# Side-chain changes in a minibinder against a 2Fe-2S ferredoxin

This site on a Neisseriaceae 2Fe-2S ferredoxin posed a mixed chemical problem: aromatic rings lay among hydroxyl groups, charges and loop backbone. A binder had to cover nonpolar surface without leaving polar groups buried and unpaired. All structures and outcomes described here were computed, and none was tested experimentally.

Target sequence: MSYFQRHLFICTNARRDPCKQSCNDNGEADAAVDFIKGNAKKMDLIGPGKLRISSTSCLGRCESGPVMVIYPEARWYTYVDEEDLQEILEQDLAGGKAVNRLLVDQPENG

Starting sequence of the 72-residue minibinder: GSERERLREKVEQLRDIYREMRAEGESGEDVLDALVYVVSVYDEEVGRRVREAARRDPERAFEIAMEFANRL

Co-folded model of the target and the binder:
Amino acid sequence: MSYFQRHLFICTNARRDPCKQSCNDNGEADAAVDFIKGNAKKMDLIGPGKLRISSTSCLGRCESGPVMVIYPEARWYTYVDEEDLQEILEQDLAGGKAVNRLLVDQPENG
Amino acid sequence: GSERERLREKVEQLRDIYREMRAEGESGEDVLDALVYVVSVYDEEVGRRVREAARRDPERAFEIAMEFANRL
């Protein structure tokens, strides 16, 4: 039996190659982790049978960064501010519904 | 795509992430946990095999998941 229903990975990779962009060049990914973890805890979303949130060094998609991804769905999001993060938190992490405007892999009419 | 194609893509994504984390010196344990979750959605017994393999030989865990995905 799986202990978690959903797993969110937030890329906090700082630049490894000075010629390449990273997800955390300005600390924005660290701030996103704090925001999401803090609010998910307040909403009682974290724990066994629920959501696990992990920060990671590299997810391999920094050209679309900052990025995060939710499994098992394999939904990839980008974000720029707390409004974006709050929408992901409420609609997807809590509600299970994709936030289409923030998906990295947008269909044409997505 | 088919369920096979969707599972195969997820396993490949997780394997790429795992290898990137290992190249950066991280354990990749959280990625292995996610692999178990992804496979377990389709078959809990295969998920248990993946979990057991991940404890000893993470590349074997990805092999098991990929072989399962290819048979869907």

The binder met the target through its first two helices and the loop between them. Each design was made from the best design so far and compared with it, and only improvements were carried forward.

## 1. p.Ile17Asn and p.Met21Ala

With p.Ile17Asn and p.Met21Ala, the complex was predicted to be looser than with the starting design. In binder helix 1, Ile17 had rested against target Leu59 and Trp76, and Met21 against target Thr56. The new binder could not be placed reliably. Lost hydrophobic contact was a plausible cause, although neither change was tested alone.

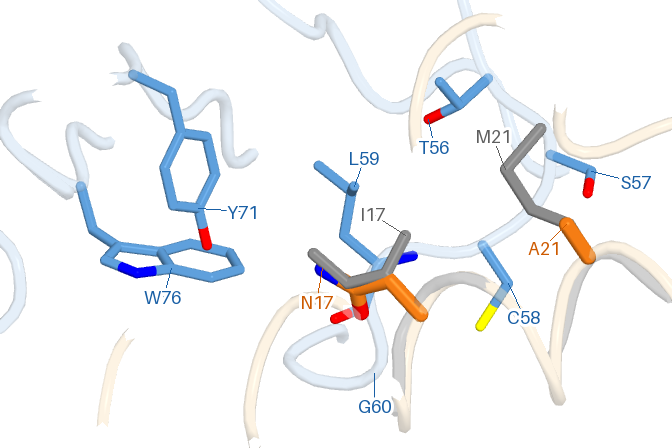
p.Ile17Asn and p.Met21Ala overlaid on the earlier pose, with old side chains gray, new ones orange and target residues, including Thr56, Leu59 and Trp76, blue. Here and below, any dashes link polar atoms that lie close in one sampled model; only those that persist from model to model count as bonds in the text.

## 2. p.Gln13Glu

The predicted effect of p.Gln13Glu was to leave binding about as it was. In helix 1, Gln13 had hydrogen-bonded to target Tyr71. Glutamate, of similar length, kept that bond and also bonded to and lay against target Trp76. The added contact brought no clear benefit, and the change was set aside.

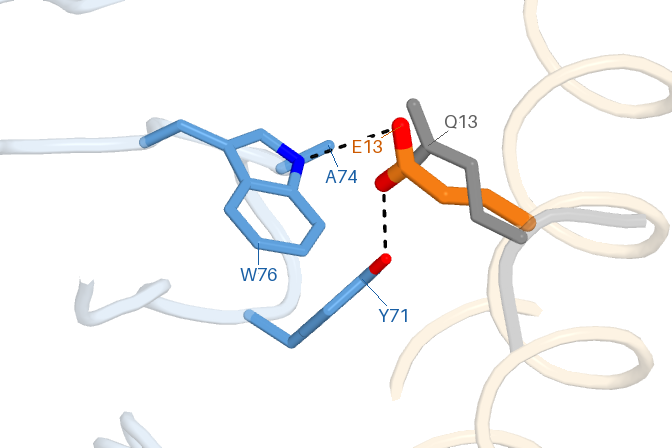
p.Gln13Glu beside target Tyr71, Ala74 and Trp76.

## 3. p.Ile17Asp and p.Glu20Phe

Together, p.Ile17Asp and p.Glu20Phe amounted to a predicted downgrade to binding. Binder Glu20 had only grazed target Cys58, whereas Ile17 had covered target Leu59 and Trp76. No dependable pose emerged. A carboxylate would be costly to bury on that nonpolar patch, though the bulky phenylalanine may also have contributed.

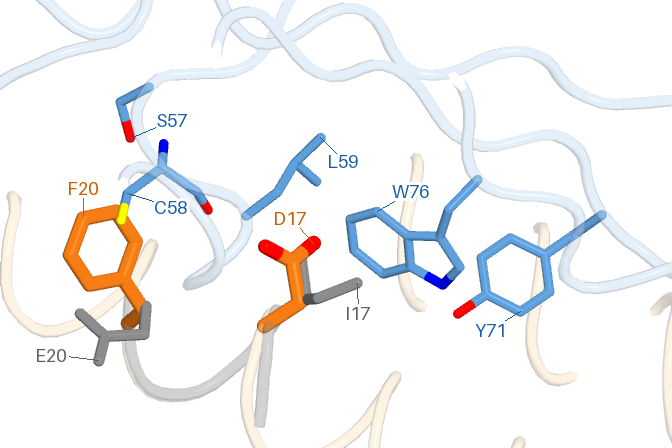
p.Ile17Asp and p.Glu20Phe overlaid on the earlier pose, near target Cys58, Leu59 and Trp76.

## 4. p.Glu24Asp

The binder bearing p.Glu24Asp was predicted to perform like the starting design, which remained the best so far. Both acids at this helix 1 position merely brushed target Ser57, so shortening the side chain apparently disturbed little.

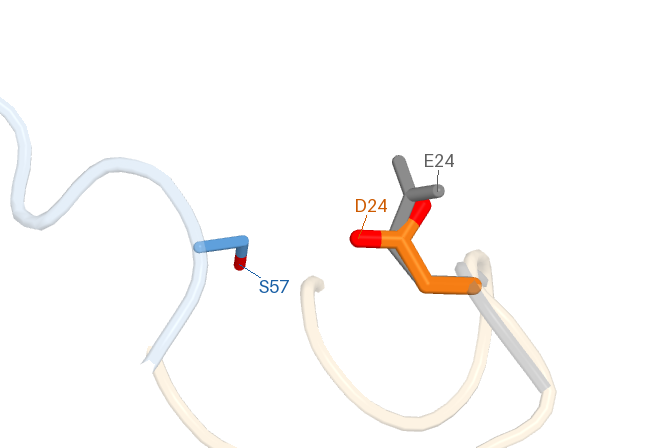
p.Glu24Asp near target Ser57, with the old binder overlaid on the new pose.

## 5. p.Glu20Met

As modelled, p.Glu20Met was a non-event for binding. Methionine replaced a marginal contact with target Cys58 by packing along target Cys58, Leu59 and Gly60, while binder Lys10 lost contact with target Glu73. Either these effects cancelled or covering this loop was worth little.

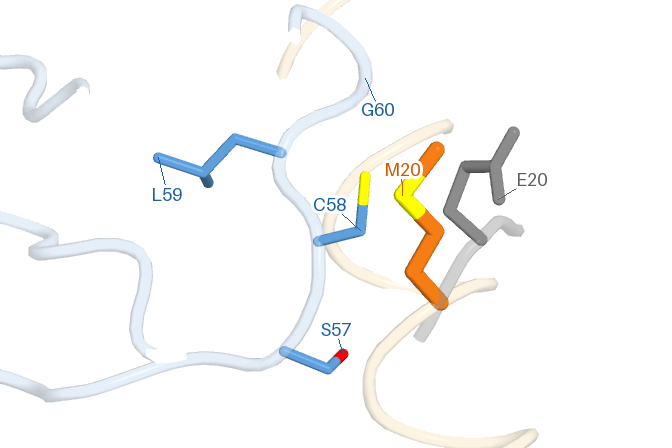
p.Glu20Met beside the target loop from Ser57 to Gly60.

## 6. p.Glu20Thr

The model suggested that p.Glu20Thr did not appreciably affect recognition of the target. The shorter threonine settled against target Cys58, and binder Lys10 again parted from target Glu73. Binder position 20 thus seemed tolerant of quite different side chains.

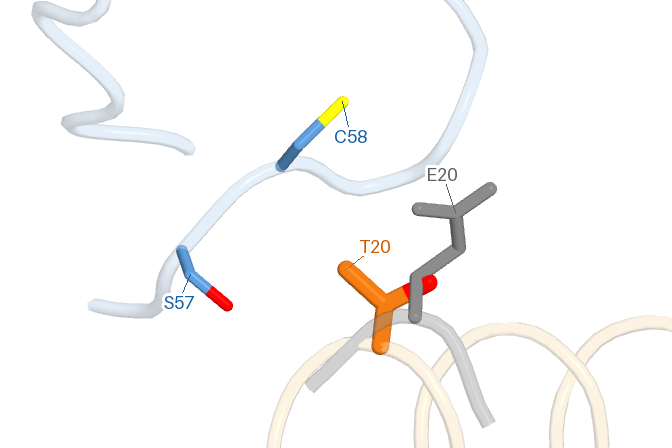
p.Glu20Thr with target Ser57 and Cys58.

## 7. p.Leu14Met, p.Glu24Asp and p.Val31Ile

The complex carrying p.Leu14Met, p.Glu24Asp and p.Val31Ile was predicted to be tighter, and this became the best design so far. Binder Met14 kept leucine's contact with target Tyr71. Binder Asp24 now lay against target Ser57 and hydrogen-bonded to the backbone of target Cys58. In helix 2, the larger Ile31 reached target Tyr71 as well as Phe9.

Nearby, binder Met21 gained contact with target Phe9, and binder Ala34 with target Tyr71. Fuller coverage of these rings may explain the gain, but no single change could be credited, and p.Glu24Asp alone had been neutral.

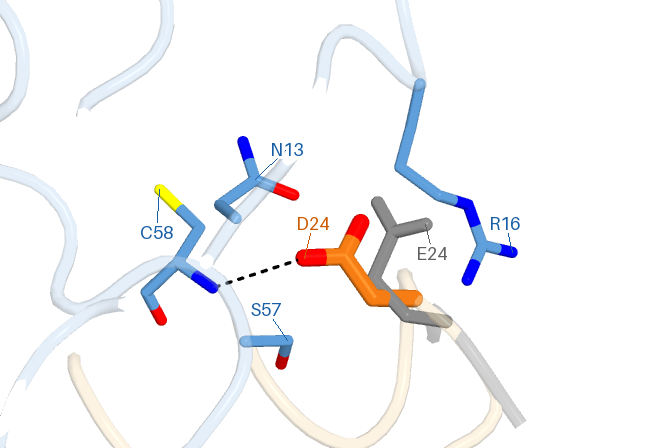
p.Glu24Asp among target Asn13, Arg16, Ser57 and Cys58.

## 8. p.Asp30Val

The computed effect of p.Asp30Val was to weaken binding relative to design 7. In helix 2, Asp30 had sat against target His7, Phe9 and Ser54 and hydrogen-bonded to the serine. The valine design had no convincing pose, perhaps because its side chain offered that hydroxyl no partner.

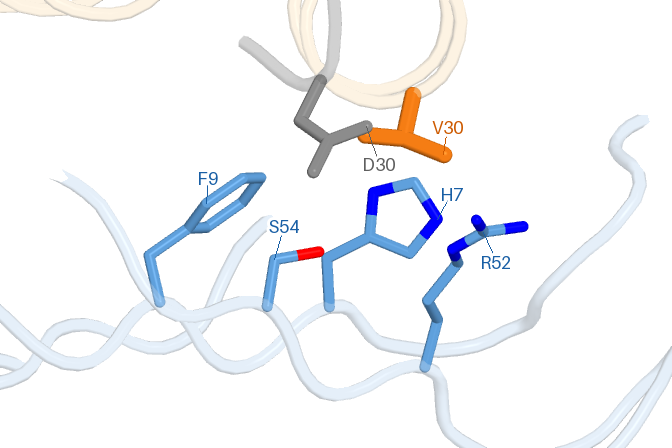
p.Asp30Val facing target His7, Phe9, Arg52 and Ser54.

## 9. p.Gln13Asn

The change p.Gln13Asn represented a large downgrade to predicted binding. In the best design so far, binder Gln13 touched and hydrogen-bonded to target Trp76. Asparagine carries the same amide on a shorter stem, so lost reach was a possible cause, but no trustworthy pose was available to explain so severe a loss.

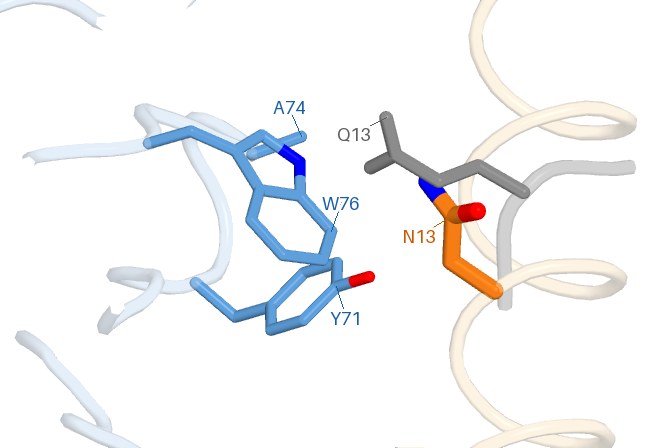
p.Gln13Asn near target Tyr71, Ala74 and Trp76.

## 10. p.Ile31Ser

The binder bearing p.Ile31Ser underperformed the best design so far in the predictions. Binder Ile31 had spanned target Phe9 and Tyr71, and with serine the binder's placement became uncertain. A small polar side chain was probably a poor cover for these rings.

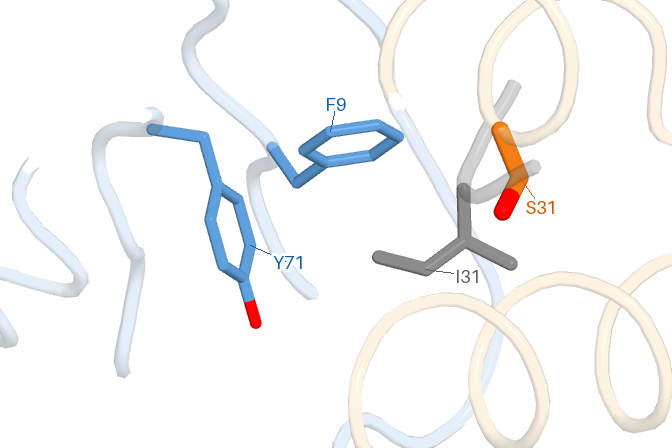
p.Ile31Ser opposite target Phe9 and Tyr71.

## 11. p.Glu26Leu

Judged by the predictions, p.Glu26Leu was a loss for binding. From the binder's loop, Glu26 had hydrogen-bonded to target Thr56 and Ser57, including the serine's backbone. A leucine side chain cannot form such bonds, which may be why no reliable complex was obtained.

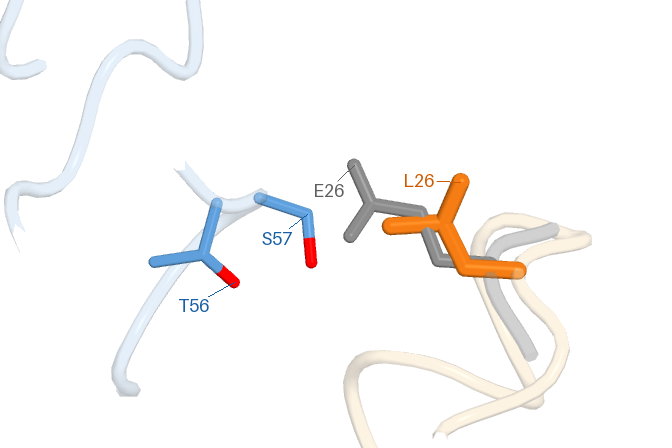
p.Glu26Leu next to target Thr56 and Ser57.

## 12. p.Asp30Met

The model suggested that p.Asp30Met hindered recognition of the target. Like valine, methionine gave no well-defined pose in place of aspartate's contacts with target His7, Phe9 and Ser54. Since branched and flexible nonpolar residues both fared poorly, this position probably needed polarity, for the bond to target Ser54 or the nearby charge of target Arg52.

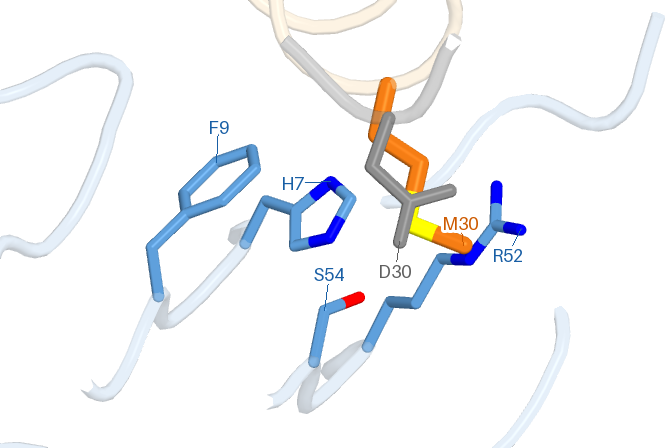
p.Asp30Met with target His7, Phe9, Arg52 and Ser54.

## 13. p.Tyr37His

With p.Tyr37His, the complex was expected to be tighter than with design 7, and the change was kept. In helix 2, Tyr37 had leaned on target Gln5. Histidine touched target Ser2, Gln5 and Pro72 and hydrogen-bonded to the backbone of target Phe4, suggesting that a smaller polar ring better fitted the target's N-terminal loop.

Binder Ala34 also gained contact with target His7. The improvement came despite lost packing of binder Glu26 on target Ser57 and binder Asp30 on target His7, and a broken salt bridge from binder Asp33 to target Arg52.

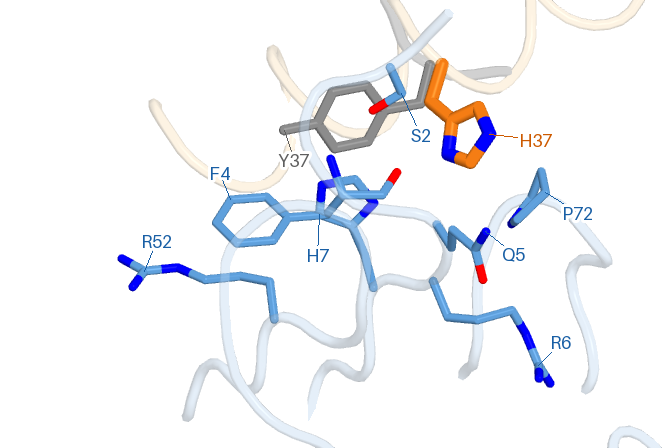
p.Tyr37His among target Ser2, Phe4, Gln5, His7 and Pro72.

## 14. p.Gln13Glu and p.Glu20Arg

The joint effect of p.Gln13Glu and p.Glu20Arg was to strengthen predicted binding, and both were carried forward. Binder Gln13 had by now only skimmed target Arg61 and Trp76, whereas Glu13 hydrogen-bonded to target Tyr71 and Trp76 and lay against the latter. Binder Arg20 reached target Gly60, where glutamate had made only glancing contacts nearby.

Binder Asp33 regained its salt bridge and Glu26 its packing, while His37 lost its bond to target Phe4. Because p.Gln13Glu alone had been neutral earlier, the benefit could have come from the arginine, the pairing or the altered background.

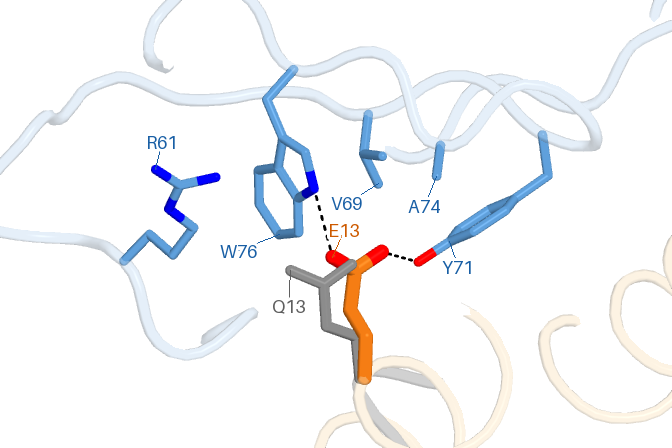
p.Gln13Glu with target Arg61, Tyr71 and Trp76.

## 15. p.Glu13Trp

The change p.Glu13Trp counted as a downgrade to modelled binding. Tryptophan lay against target Arg61 and Trp76 but gave up the hydrogen bonds to target Tyr71 and Trp76. Elsewhere, binder Glu26 lost some contact with target Ser57, binder Asp30 shifted its packing from target Ser54 to Arg52, and binder Asp33 engaged target His7. Aromatic bulk apparently could not replace a well-placed hydrogen-bond acceptor.

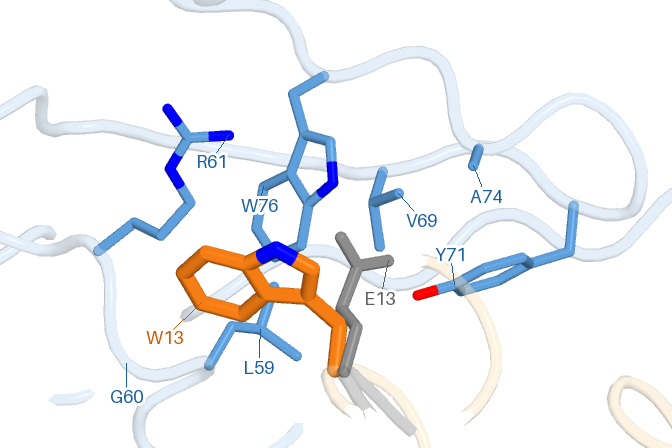
p.Glu13Trp beside target Arg61, Tyr71 and Trp76.

## 16. p.Met14Leu, p.Arg20Asn and p.His37Tyr

The binder bearing p.Met14Leu, p.Arg20Asn and p.His37Tyr was predicted to underperform design 14 by a wide margin. Binder Leu14 still met target Tyr71, but Asn20 left target Gly60 and scarcely reached Cys58. Binder Tyr37 lay on target Phe4 and His7, without histidine's contact with target Pro72 or its bond to the Gln5 backbone.

Binder Met21, Glu26 and Asp30 also lost contacts. The result agreed with the earlier preference for histidine over tyrosine, although the three changes could not be separated.

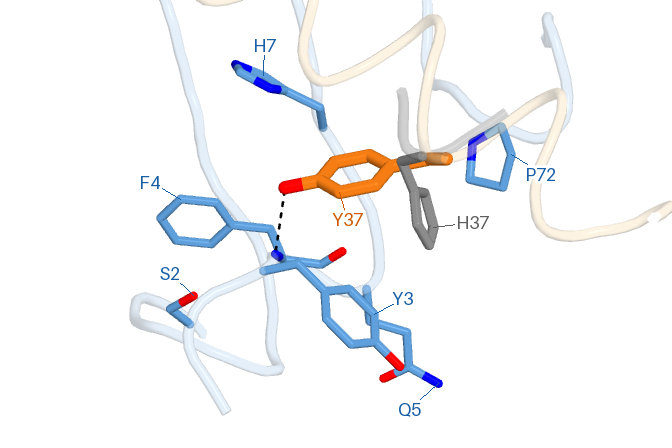
p.His37Tyr near target Phe4, Gln5, His7 and Pro72.

## 17. p.Lys10Gln

On the computed evidence, p.Lys10Gln was a loss for binding. In helix 1, glutamine preserved lysine's bond to the backbone of target Pro72 and its contact with target Ala74, and additionally touched target Tyr71. However, binder Glu13 lost its bond to that tyrosine, and binder Asp30 its packing against target Ser54. Lysine's positive charge may have helped to position the neighbouring glutamate.

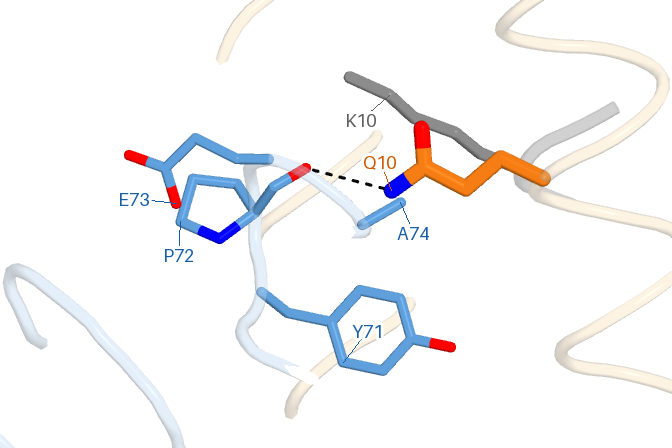
p.Lys10Gln alongside target Tyr71, Pro72, Glu73 and Ala74.

## 18. p.His37Thr

The model suggested that p.His37Thr enhanced recognition of the target, making this the best design so far. Histidine had touched target Pro72 and bonded to the backbone of target Gln5. Threonine nestled among target Ser2, Gln5, His7 and Pro72, hydrogen-bonding to Ser2, His7 and the Phe4 backbone.

Binder Val36 also reached target Ser2, and Arg51 in binder helix 3 bonded to the backbone of target Met1. A compact side chain whose hydroxyl can both donate and accept bonds probably let the target's N-terminus lie closer.

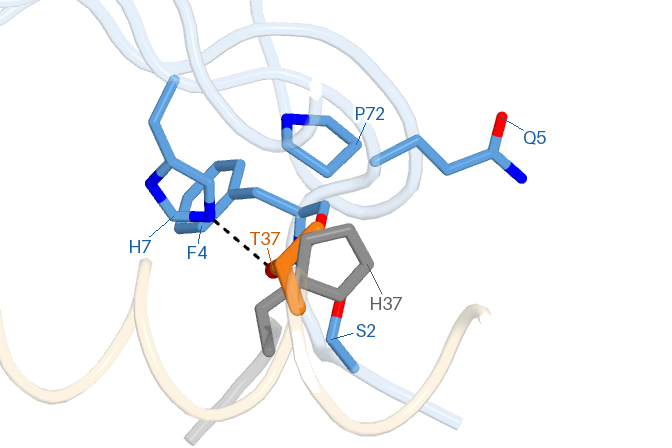
p.His37Thr among target Ser2, Phe4, Gln5, His7 and Pro72.

## 19. p.Met66Leu

The complex bearing p.Met66Leu was predicted to be about as tight as with the best design so far, and the change was not kept. Neither side chain at this position in binder helix 4 made persistent contact with the target, consistent with the neutral result.

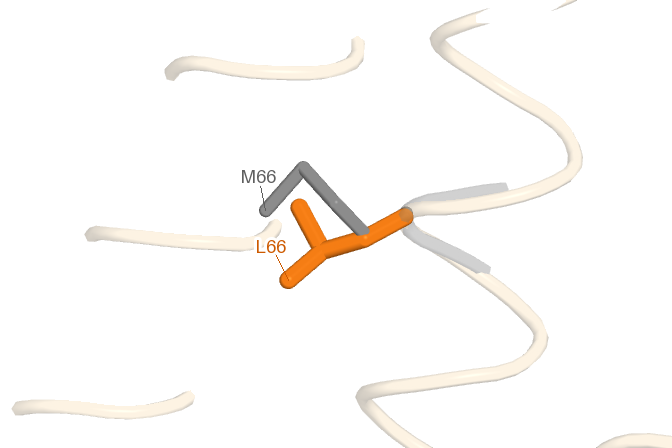
p.Met66Leu, with no target residue close enough to be drawn.

## The resulting binder

Design 18 was the best overall and was predicted to bind far better than the starting design. It carried p.Gln13Glu, p.Leu14Met, p.Glu20Arg, p.Glu24Asp, p.Val31Ile and p.Tyr37Thr.

Final sequence: GSERERLREKVEEMRDIYRRMRADGESGEDILDALVTVVSVYDEEVGRRVREAARRDPERAFEIAMEFANRL

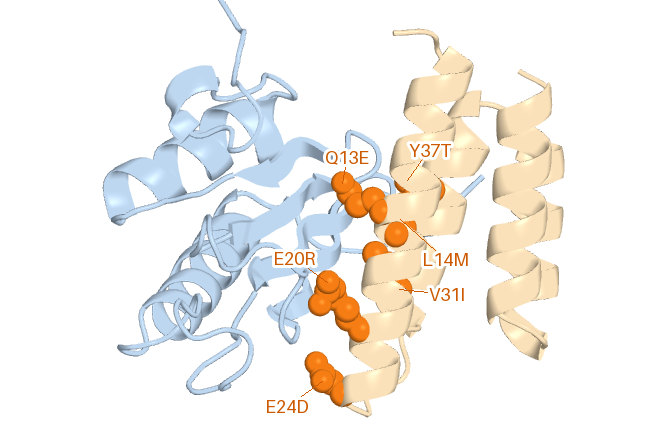
The whole final complex, with the target pale blue, the binder pale orange and side chains that differ from the start as orange spheres.

## What this target wants from a binder

The predictions favored a nonpolar centre, with binder Met14, Ile17, Met21, Ile31, Ala34 and Val38 covering target Phe9, Leu59, Tyr71 and Trp76. Around it they favored polar side chains of suitable reach: binder Lys10 for the backbone of target Pro72, Glu13 or Gln13 for target Tyr71 and Trp76, Glu26 for target Thr56 and Ser57, and Asp30 for target Ser54, with binder Asp33 also pairing with target Arg52. At binder position 37, facing the target's N-terminal loop, small and polar did best, with threonine ahead of histidine and histidine ahead of tyrosine.

Single changes at binder positions 20, 24 and 66 mattered little. The predictions argued against nonpolar residues at binder positions 26 and 30, a shorter or much bulkier residue at 13, glutamine at 10 and serine at 31. Polar residues at 17 also appeared unfavorable, although they were tried only alongside other changes.